# Mutating a nanobody against S-adenosylmethionine decarboxylase proenzyme

The target is S-adenosylmethionine decarboxylase proenzyme from Clostridia.

Target sequence: MSNSLGRHVLAEIYGCSFEILNNREEVEAIMVNAALEAGAEVREVVFHKFSPQGVSGVVVISESHLAIHTWPELGYAAVDVFTCGDQVNPWDACNYLTEQFKAGHMTATEMKRGLVEDPKEAVNL

Starting nanobody, numbered sequentially rather than by an antibody scheme: QLQLVESGGGLVQAGGSMRLSCAASRNIRVYTMGWHRQAPGKQRELVAKIPFKRTDYADSVKGRFTISRDNTKNTVYLQMNSLKVEDTAVYYCAATWYAKKETYWGQGTQVTVSS

In silico complex, binder last:
């Protein structure tokens, strides 16, 4: 019988503030805080600002990550929130991001990841 | 840079209530806000923190204290109910920018609970 190792939310965030999405320091702070609001422990943070606009980055948490790429000129951000364990709620992160980016709306799909069999059963020779 | 000013402290009888406020000089939207306290002769300890809507409390105050924030007013509150003499301390407002690992502190406000 398969068990899921994690929850992976792929979010499309629309109608965001151009100024916020084009500010590396602010996007980084918001993404780190989204992880904290979801109940995650932050380990590493890497963010990059593109010219003339756009920010991409990753927040590594204890058992997964959050990632983002922004298109400020479209008011759009593509976000993935991958979490493991019962203590972390990826939808709390997504709701925080929507509010802090001042988005008009968000659509998202949750995938179960790590659909693996019982380790004892999977190791057959 | 970021300045935090606490208010609302004073003298209160045990069993009473008191509300502390912390006014920030700038937008607090991206800060984790919190309250700490330091009793005479003791180390400063965390009382409560609030990244956004999530709240976390020290075990000694759970059920009696409530932290809240109003980002439109750049203000953080600590509602303290059922106060005990052991709650007597200087209470400090704190703002943490986790991505930069920076914490800003207020000057503190005295809370004295008399029996």
């Amino acid at each position: 019988m398969s068990n899921s190792l994690g929850r992976h939310v792929l979010a499309e965030i629309y109608g965001c503030s151009f100024e916020i999405l084009n500010n590396r320091e602010e996007v980084e702070a918001i993404m780190v805080n989204a992880a904290l609001e979801a109940g995650a422990e932050v380990r590493e943070v890497v963010f990059h600002k593109f010219s003339p606009q756009g920010v991409s980055g990753v927040v590594v948490i204890s058992e997964s990550h959050l990632a983002i790429h922004t298109w400020p000129e479209l008011g759009y951000a593509a976000v993935d929130v991958f979490t493991c364990g019962d203590q972390v709620n990826p939808w709390d992160a997504c709701n925080y991001l929507t509010e802090q980016f001042k988005a008009g709306h968000m659509t998202a799909t949750e995938m179960k990841r790590g659909l693996v069999e019982d380790p004892k059963e999977a190791v057959n020779l | 840079q970021l300045q935090l000013v606490e208010s609302g402290g004073g003298l209160v009888q045990a069993g009473g209530s008191m509300r502390l406020s912390c006014a920030a000089s700038r937008n607090i939207r991206v800060y984790t806000m919190g309250w700490h306290r330091q009793a005479p002769g003791k180390q400063r300890e965390l009382v409560a923190k609030i990244p956004f809507k999530r709240t976390d409390y020290a075990d000694s105050v759970k059920g009696r204290f409530t932290i809240s924030r109003d980002n439109t007013k750049n203000t953080v509150y600590l509602q303290m109910n059922s106060l005990k003499v052991e709650d007597t301390a200087v209470y400090y407002c704190a703002a943490t920018w986790y991505a930069k690992k920076e914490t800003y502190w207020g000057q503190g406000t005295q809370v004295t609970v008399s029996s």

All structures and changes in binding described here are computed predictions, not measurements.

## The three CDRs and the helix from target Glu25 to Glu37

Trial 1 makes R29Y+K100R, in CDR1 and CDR3, and predicted affinity decreases. In the parent, binder Arg29 forms a salt bridge with target Glu26 and hydrogen bonds to target Gln100, while binder Lys100 pairs with target Glu25. The variant cannot be placed reliably. Losing the charge at position 29 is a plausible cause, but the two mutations are not separated. Neither is kept.

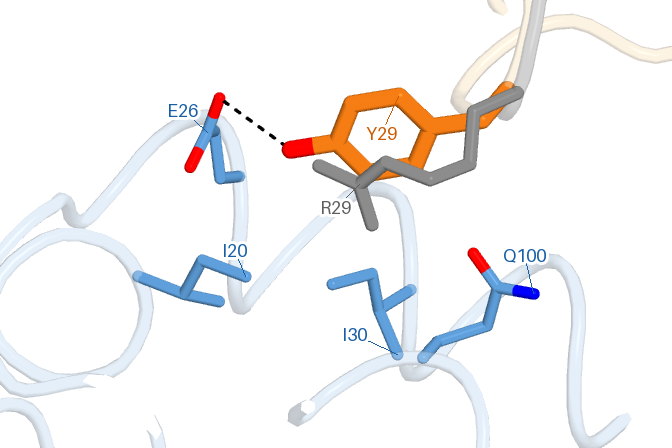
R29Y, with the old side chain in gray, the new one in orange, and target Ile20, Glu26, Ile30 and Gln100 in blue. These views use one predicted model apiece and draw its polar contacts as dashes; the text goes by what most predictions agree on, which may be fewer bonds.

With R54G in CDR2, trial 2 also lowers predicted affinity. Binder Arg54 rests against target Glu37 and hydrogen bonds to it through the backbone. Glycine removes the side chain and may loosen the loop, though the model gives no dependable pose to inspect. The starting design remains the parent.

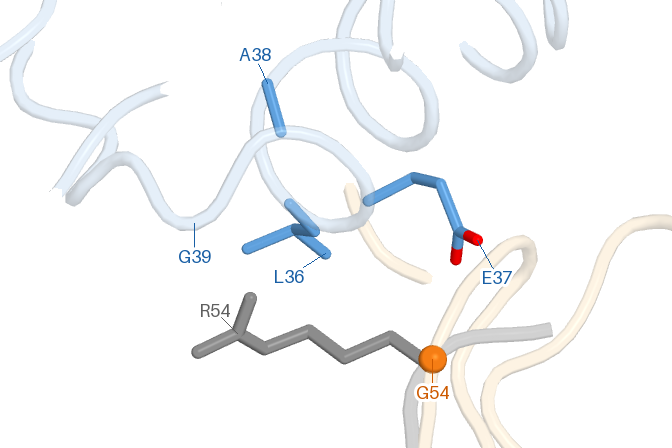
R54G, laid onto the parent's pose, beside target Leu36, Glu37, Ala38 and Gly39.

Trial 3 introduces V30L in CDR1, and predicted affinity increases sharply. Leucine keeps valine's backbone hydrogen bond to target Asn33 and adds packing against target Glu26, while binder Ala99 gains contact with target Val32. The longer side chain probably fills space that valine cannot reach. This variant becomes the parent.

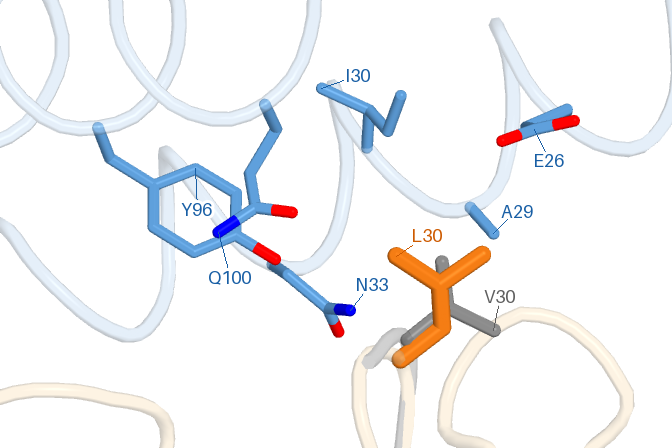
V30L among target Glu26, Ala29, Ile30, Asn33, Tyr96 and Gln100.

## CDR2 against target Glu37 and Tyr96

F52Y+K53N, in trial 4, leaves predicted affinity about the same. Binder Tyr52 lies against target Glu37, Tyr96 and Glu99 as phenylalanine does, adding a hydrogen bond to Glu99. Binder Asn53 retains the backbone bond to target Glu37. Binder Arg29 loses its bond to the backbone of target Gln100, perhaps offsetting the gain. The parent stays.

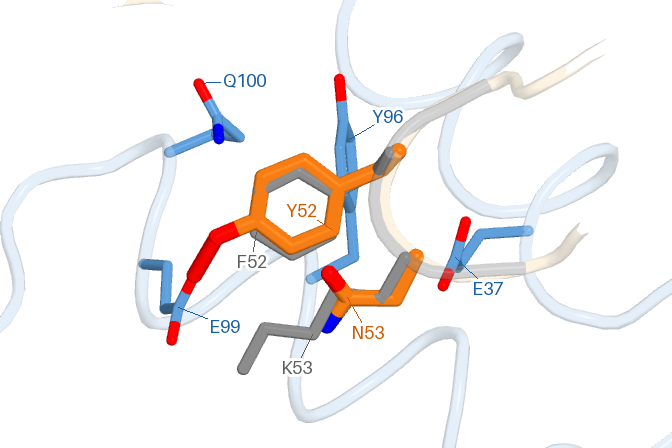
F52Y+K53N with target Glu37, Tyr96, Glu99 and Gln100.

Trial 5 pairs CDR1 and CDR2 mutations, T32G+F52L, with little change in predicted affinity. Binder Thr32 only grazes target Leu36, so glycine has little contact to lose. Binder Leu52 meets target Asn33 and Glu37, leaving Tyr96 and Glu99. Binder positions 52 and 54 lose their backbone bonds to target Glu37, but a new salt bridge from binder Lys53 to target Glu99 may help compensate. The pair is not adopted.

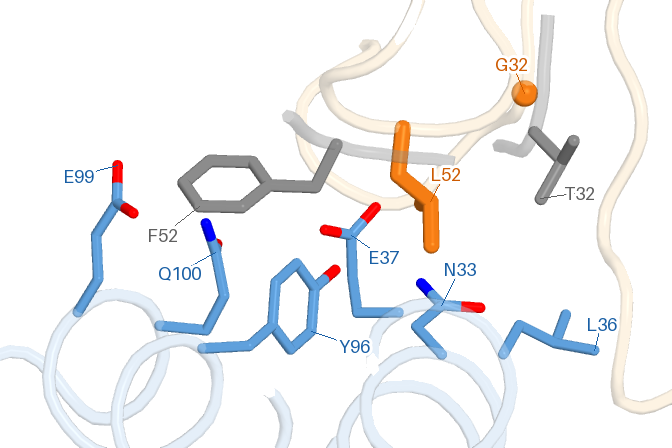
T32G+F52L with target Asn33, Leu36, Glu37, Tyr96, Glu99 and Gln100.

In trial 6, P51H decreases predicted affinity. Binder Pro51 sits against target Leu36, whereas histidine reaches target Asn33 and Tyr96 and hydrogen bonds to the latter. Binder Lys53 and Arg54 gain salt bridges, yet the backbone of residues 52 to 54 lets go of target Glu37. That backbone grip seems worth more than the new interactions, and proline stays.

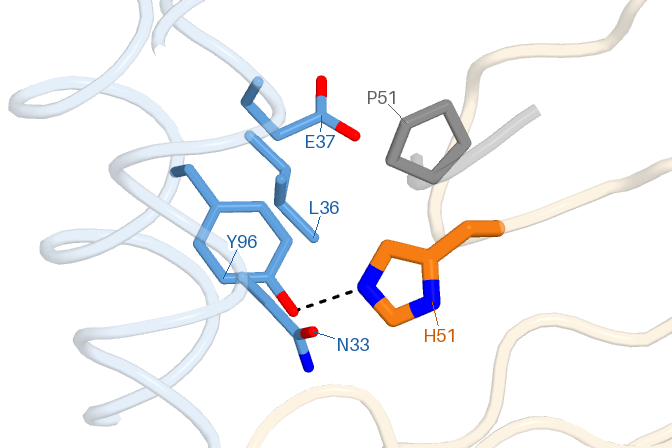
P51H beside target Asn33, Leu36, Glu37 and Tyr96.

## Around target Glu26, Glu28 and Val32

Trial 7 tests A99N in CDR3, and predicted affinity falls steeply. Binder Ala99 fits against target Glu28 and Val32. Asparagine hydrogen bonds to Glu28 but leaves Val32, and binder Tyr98 shifts from target Leu36 to Val32. A larger, polar group appears to disturb a close nonpolar fit, and the mutation is dropped.

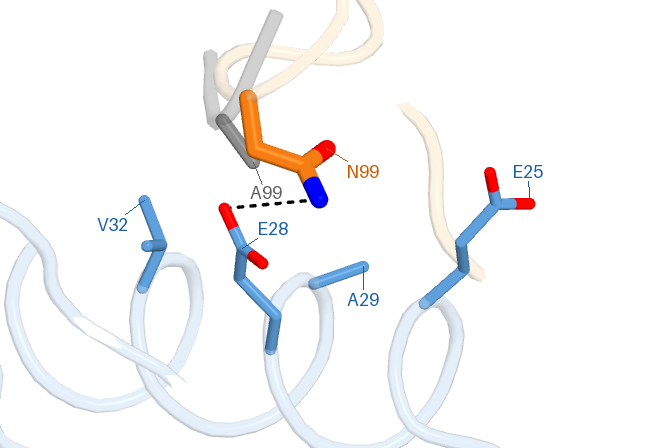
A99N facing target Glu25, Glu28, Ala29 and Val32.

L30E, in trial 8, brings a large decrease in predicted affinity. Glutamate preserves the backbone bond to target Asn33 but puts a negative charge next to target Glu26, which loses its salt bridge with binder Arg29. Charge repulsion where leucine offered neutral packing is the likely cost. Leucine is retained.

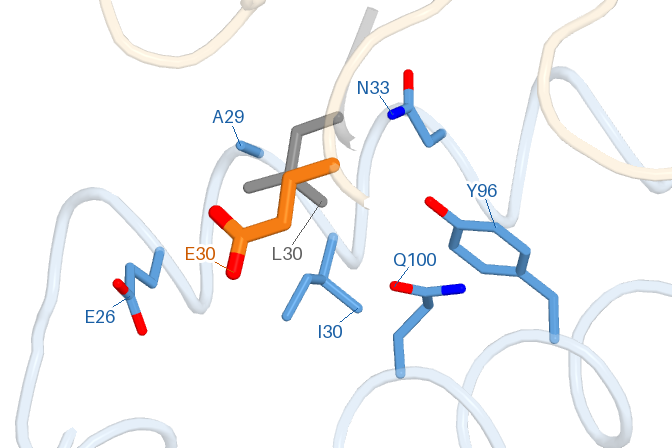
L30E among target Glu26, Ala29, Ile30, Asn33, Tyr96 and Gln100.

Trial 9 combines R54L+A99W, and predicted affinity drops sharply. Binder Leu54 still touches target Glu37 but loses the backbone bond to it and the contact with target Gly39. Binder Trp99 leaves target Glu28 and spreads across Val32, Val42, Glu44 and Val45. Either the looser CDR2 contact or the bulky ring could be responsible, and both mutations are discarded.

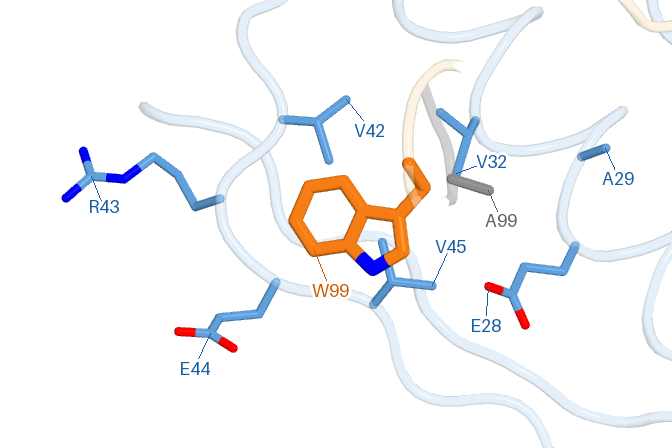
A99W with target Glu28, Ala29, Val32, Val42, Arg43, Glu44 and Val45.

## The CDR2 backbone and target Asn33 to Glu37

Trial 10, F52P, greatly decreases predicted affinity. Proline has neither the aromatic ring that lies against target Tyr96 nor the backbone NH needed to donate a hydrogen bond to target Glu37. It may also bend the loop, but the modelled complex is too uncertain to tell. The parent is unchanged.

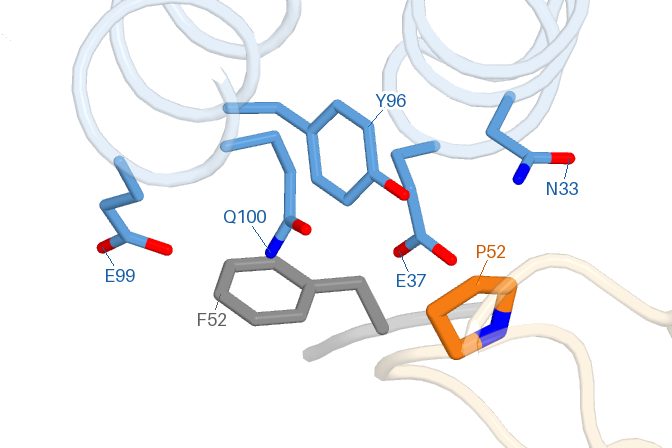
F52P near target Asn33, Glu37, Tyr96, Glu99 and Gln100.

With K53T in trial 11, predicted affinity holds roughly steady. Threonine keeps the backbone bond to target Glu37 and adds another through its hydroxyl. Binder position 53 seems to contribute mainly its backbone, and the extra bond may merely replace one to water. Lysine stays.

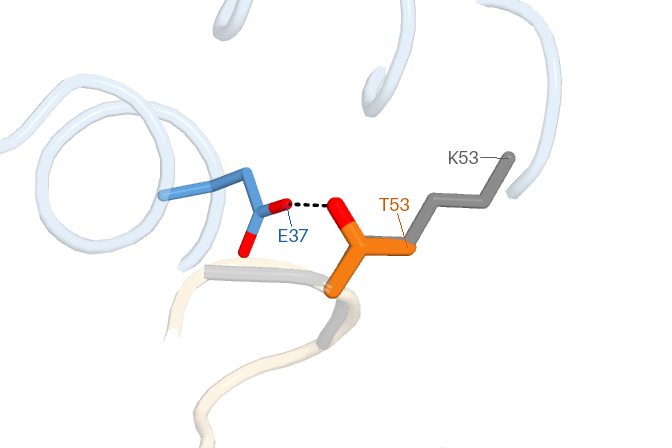
K53T next to target Glu37.

Trial 12 makes T32Y+F52L, and predicted affinity is again essentially unchanged. Binder Tyr32 engages target Asn33, Leu36 and Glu37, far more than threonine does, while binder Leu52 keeps the backbone bond and touches target Tyr96 and Glu99. However, binder Pro51 loses target Leu36, and binder Arg54 loses target Glu37. Gains and losses apparently cancel, and the pair is set aside.

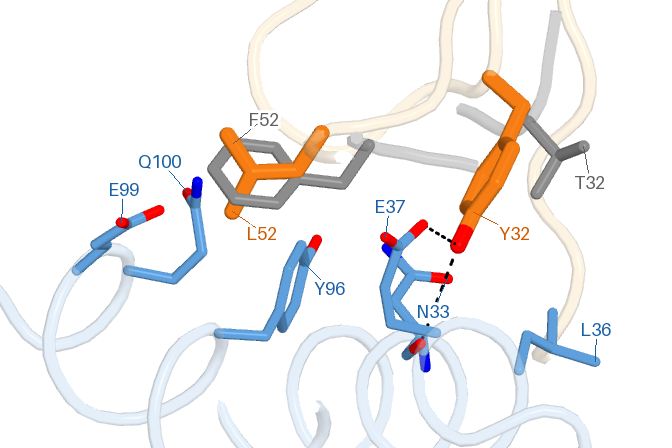
T32Y+F52L with target Asn33, Leu36, Glu37, Tyr96, Glu99 and Gln100.

In trial 13, P51L+F52Y increases predicted affinity. Binder Leu51 trades proline's contact with target Leu36 for Asn33, Glu37 and Tyr96, and unlike histidine it leaves the loop's backbone bonds intact. Binder Tyr52 makes the same contacts as phenylalanine. The new packing may explain the gain, though neither mutation is tested alone. Both pass into the new parent.

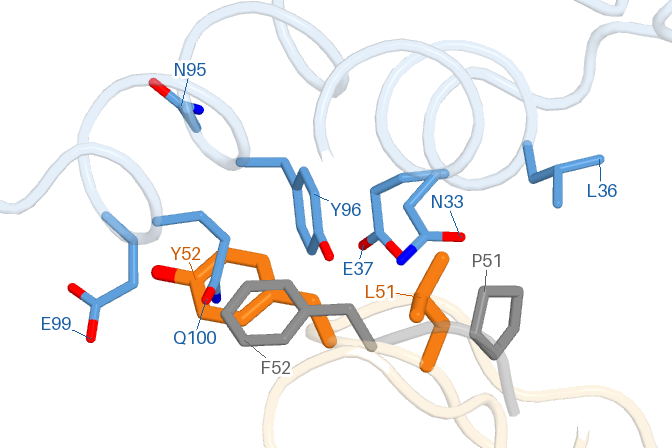
P51L+F52Y with target Asn33, Leu36, Glu37, Asn95, Tyr96, Glu99 and Gln100.

## CDR3 beside target Ala29

Trial 14 introduces W97D, and predicted affinity rises. Binder Trp97 leans on target Ala29, whereas aspartate makes no lasting contact with the target. Binder Lys100 also stops packing against target Glu25. The contacts do not explain this gain. The mutation is carried forward.

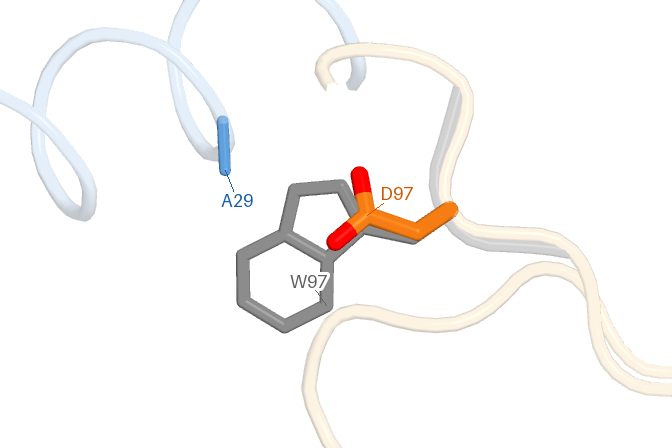
W97D near target Ala29.

## CDR2 and CDR1 on either side of target Asn33

R54N, in trial 15, decreases predicted affinity. Asparagine keeps arginine's contacts with target Glu37 and adds hydrogen bonds to the backbone of target Leu36 and Glu37, so lost contacts are not the explanation. One possibility is that a positive charge helps near this acidic surface. Arginine is retained.

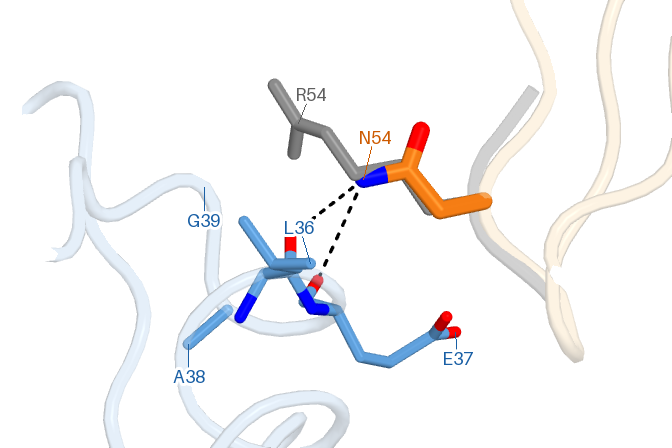
R54N beside target Leu36, Glu37, Ala38 and Gly39.

Trial 16 tests L51W, and the decrease in predicted affinity is large. Where leucine nestles among target Asn33, Glu37 and Tyr96, tryptophan only brushes Glu37. Binder Tyr52 and Lys53 lose their backbone bonds to that glutamate, and new salt bridges from binder Lys53 and Arg54 do not make up the loss. As with histidine, a bulky ring seems to displace the loop. Leucine stays.

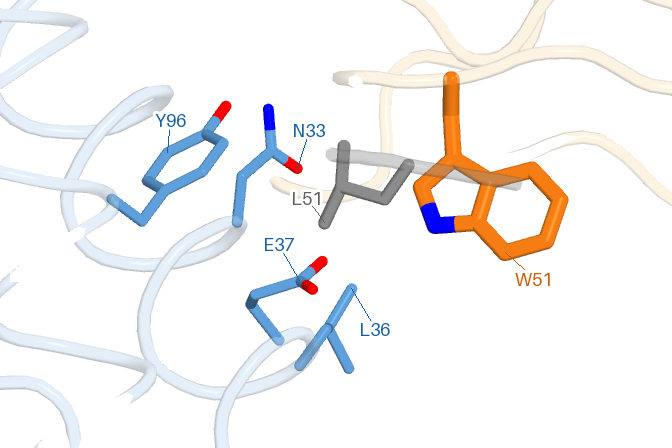
L51W beside target Asn33, Leu36, Glu37 and Tyr96.

With L30F in trial 17, predicted affinity decreases steeply. In this parent, binder Leu30 contacts target Glu26, Ile30 and Gln100. Phenylalanine exchanges target Gln100 for Ala29, while binder Arg29 and Leu51 lose their packing with target Gln100 and Tyr96, respectively. The ring may push the nanobody away from the helix carrying those two residues. The mutation is not kept.

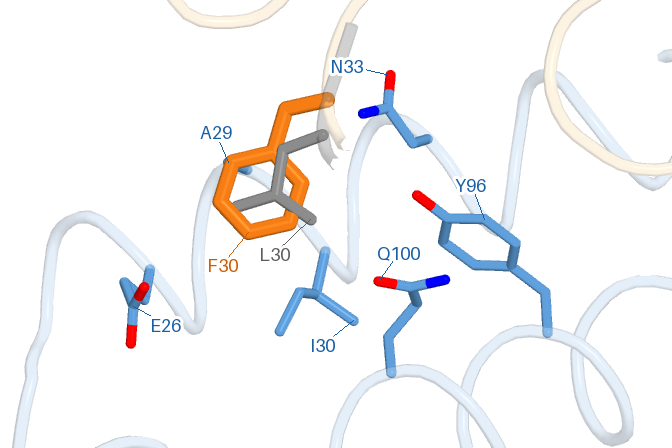
L30F among target Glu26, Ala29, Ile30, Asn33, Tyr96 and Gln100.

Trial 18 makes L30T+R54H, which sharply lowers predicted affinity and yields no trustworthy pose. Threonine is shorter and more polar than the leucine that reaches target Ile30, and histidine largely gives up the positive charge near target Glu37. Either could contribute, and the parent stands.

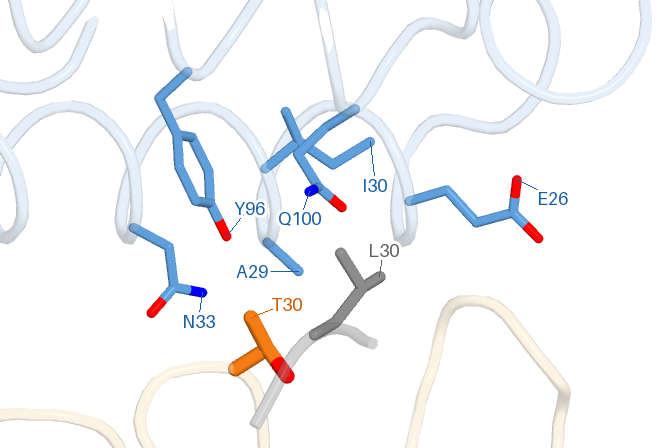
L30T among target Glu26, Ala29, Ile30, Asn33, Tyr96 and Gln100.

## The whole interface

The best design carries V30L+P51L+F52Y+W97D, and its predicted affinity is far higher than that of the start, with a confidently modelled interface.

Final sequence: QLQLVESGGGLVQAGGSMRLSCAASRNIRLYTMGWHRQAPGKQRELVAKILYKRTDYADSVKGRFTISRDNTKNTVYLQMNSLKVEDTAVYYCAATDYAKKETYWGQGTQVTVSS

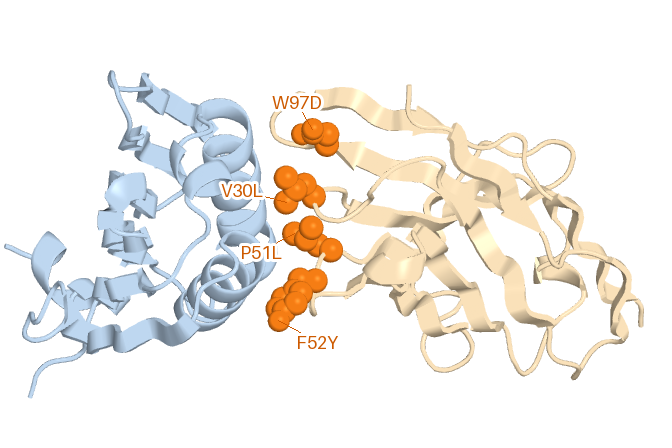
The final complex, with the target in pale blue, the binder in pale orange and side chains that differ from the start as orange spheres.

The predictions favor medium-sized aliphatic side chains where the binder spans two target helices. At binder position 30, leucine does much better than the shorter valine, aromatic phenylalanine or acidic glutamate. Beside it, binder Arg29 links target Glu26 and Gln100. At binder position 51, leucine is favored in combination with Tyr52, while histidine and tryptophan are disfavored.

They also favor a CDR2 backbone that holds target Glu37 through binder residues 52 to 54. Position 52 accepts phenylalanine or, in the combinations tried, tyrosine or leucine, but not proline. Position 53 tolerates other polar side chains, and position 54 does best with arginine. In CDR3, binder Tyr98 covers target Leu36, position 99 is best left as a small alanine, and aspartate is preferred to tryptophan at 97 for reasons the contacts leave open.

For predicted affinity, the things to avoid are a negative charge pressed against target Glu26, bulky rings at binder positions 30 and 51, and extra hydrogen bonds or salt bridges gained at the expense of close packing or the backbone grip on target Glu37.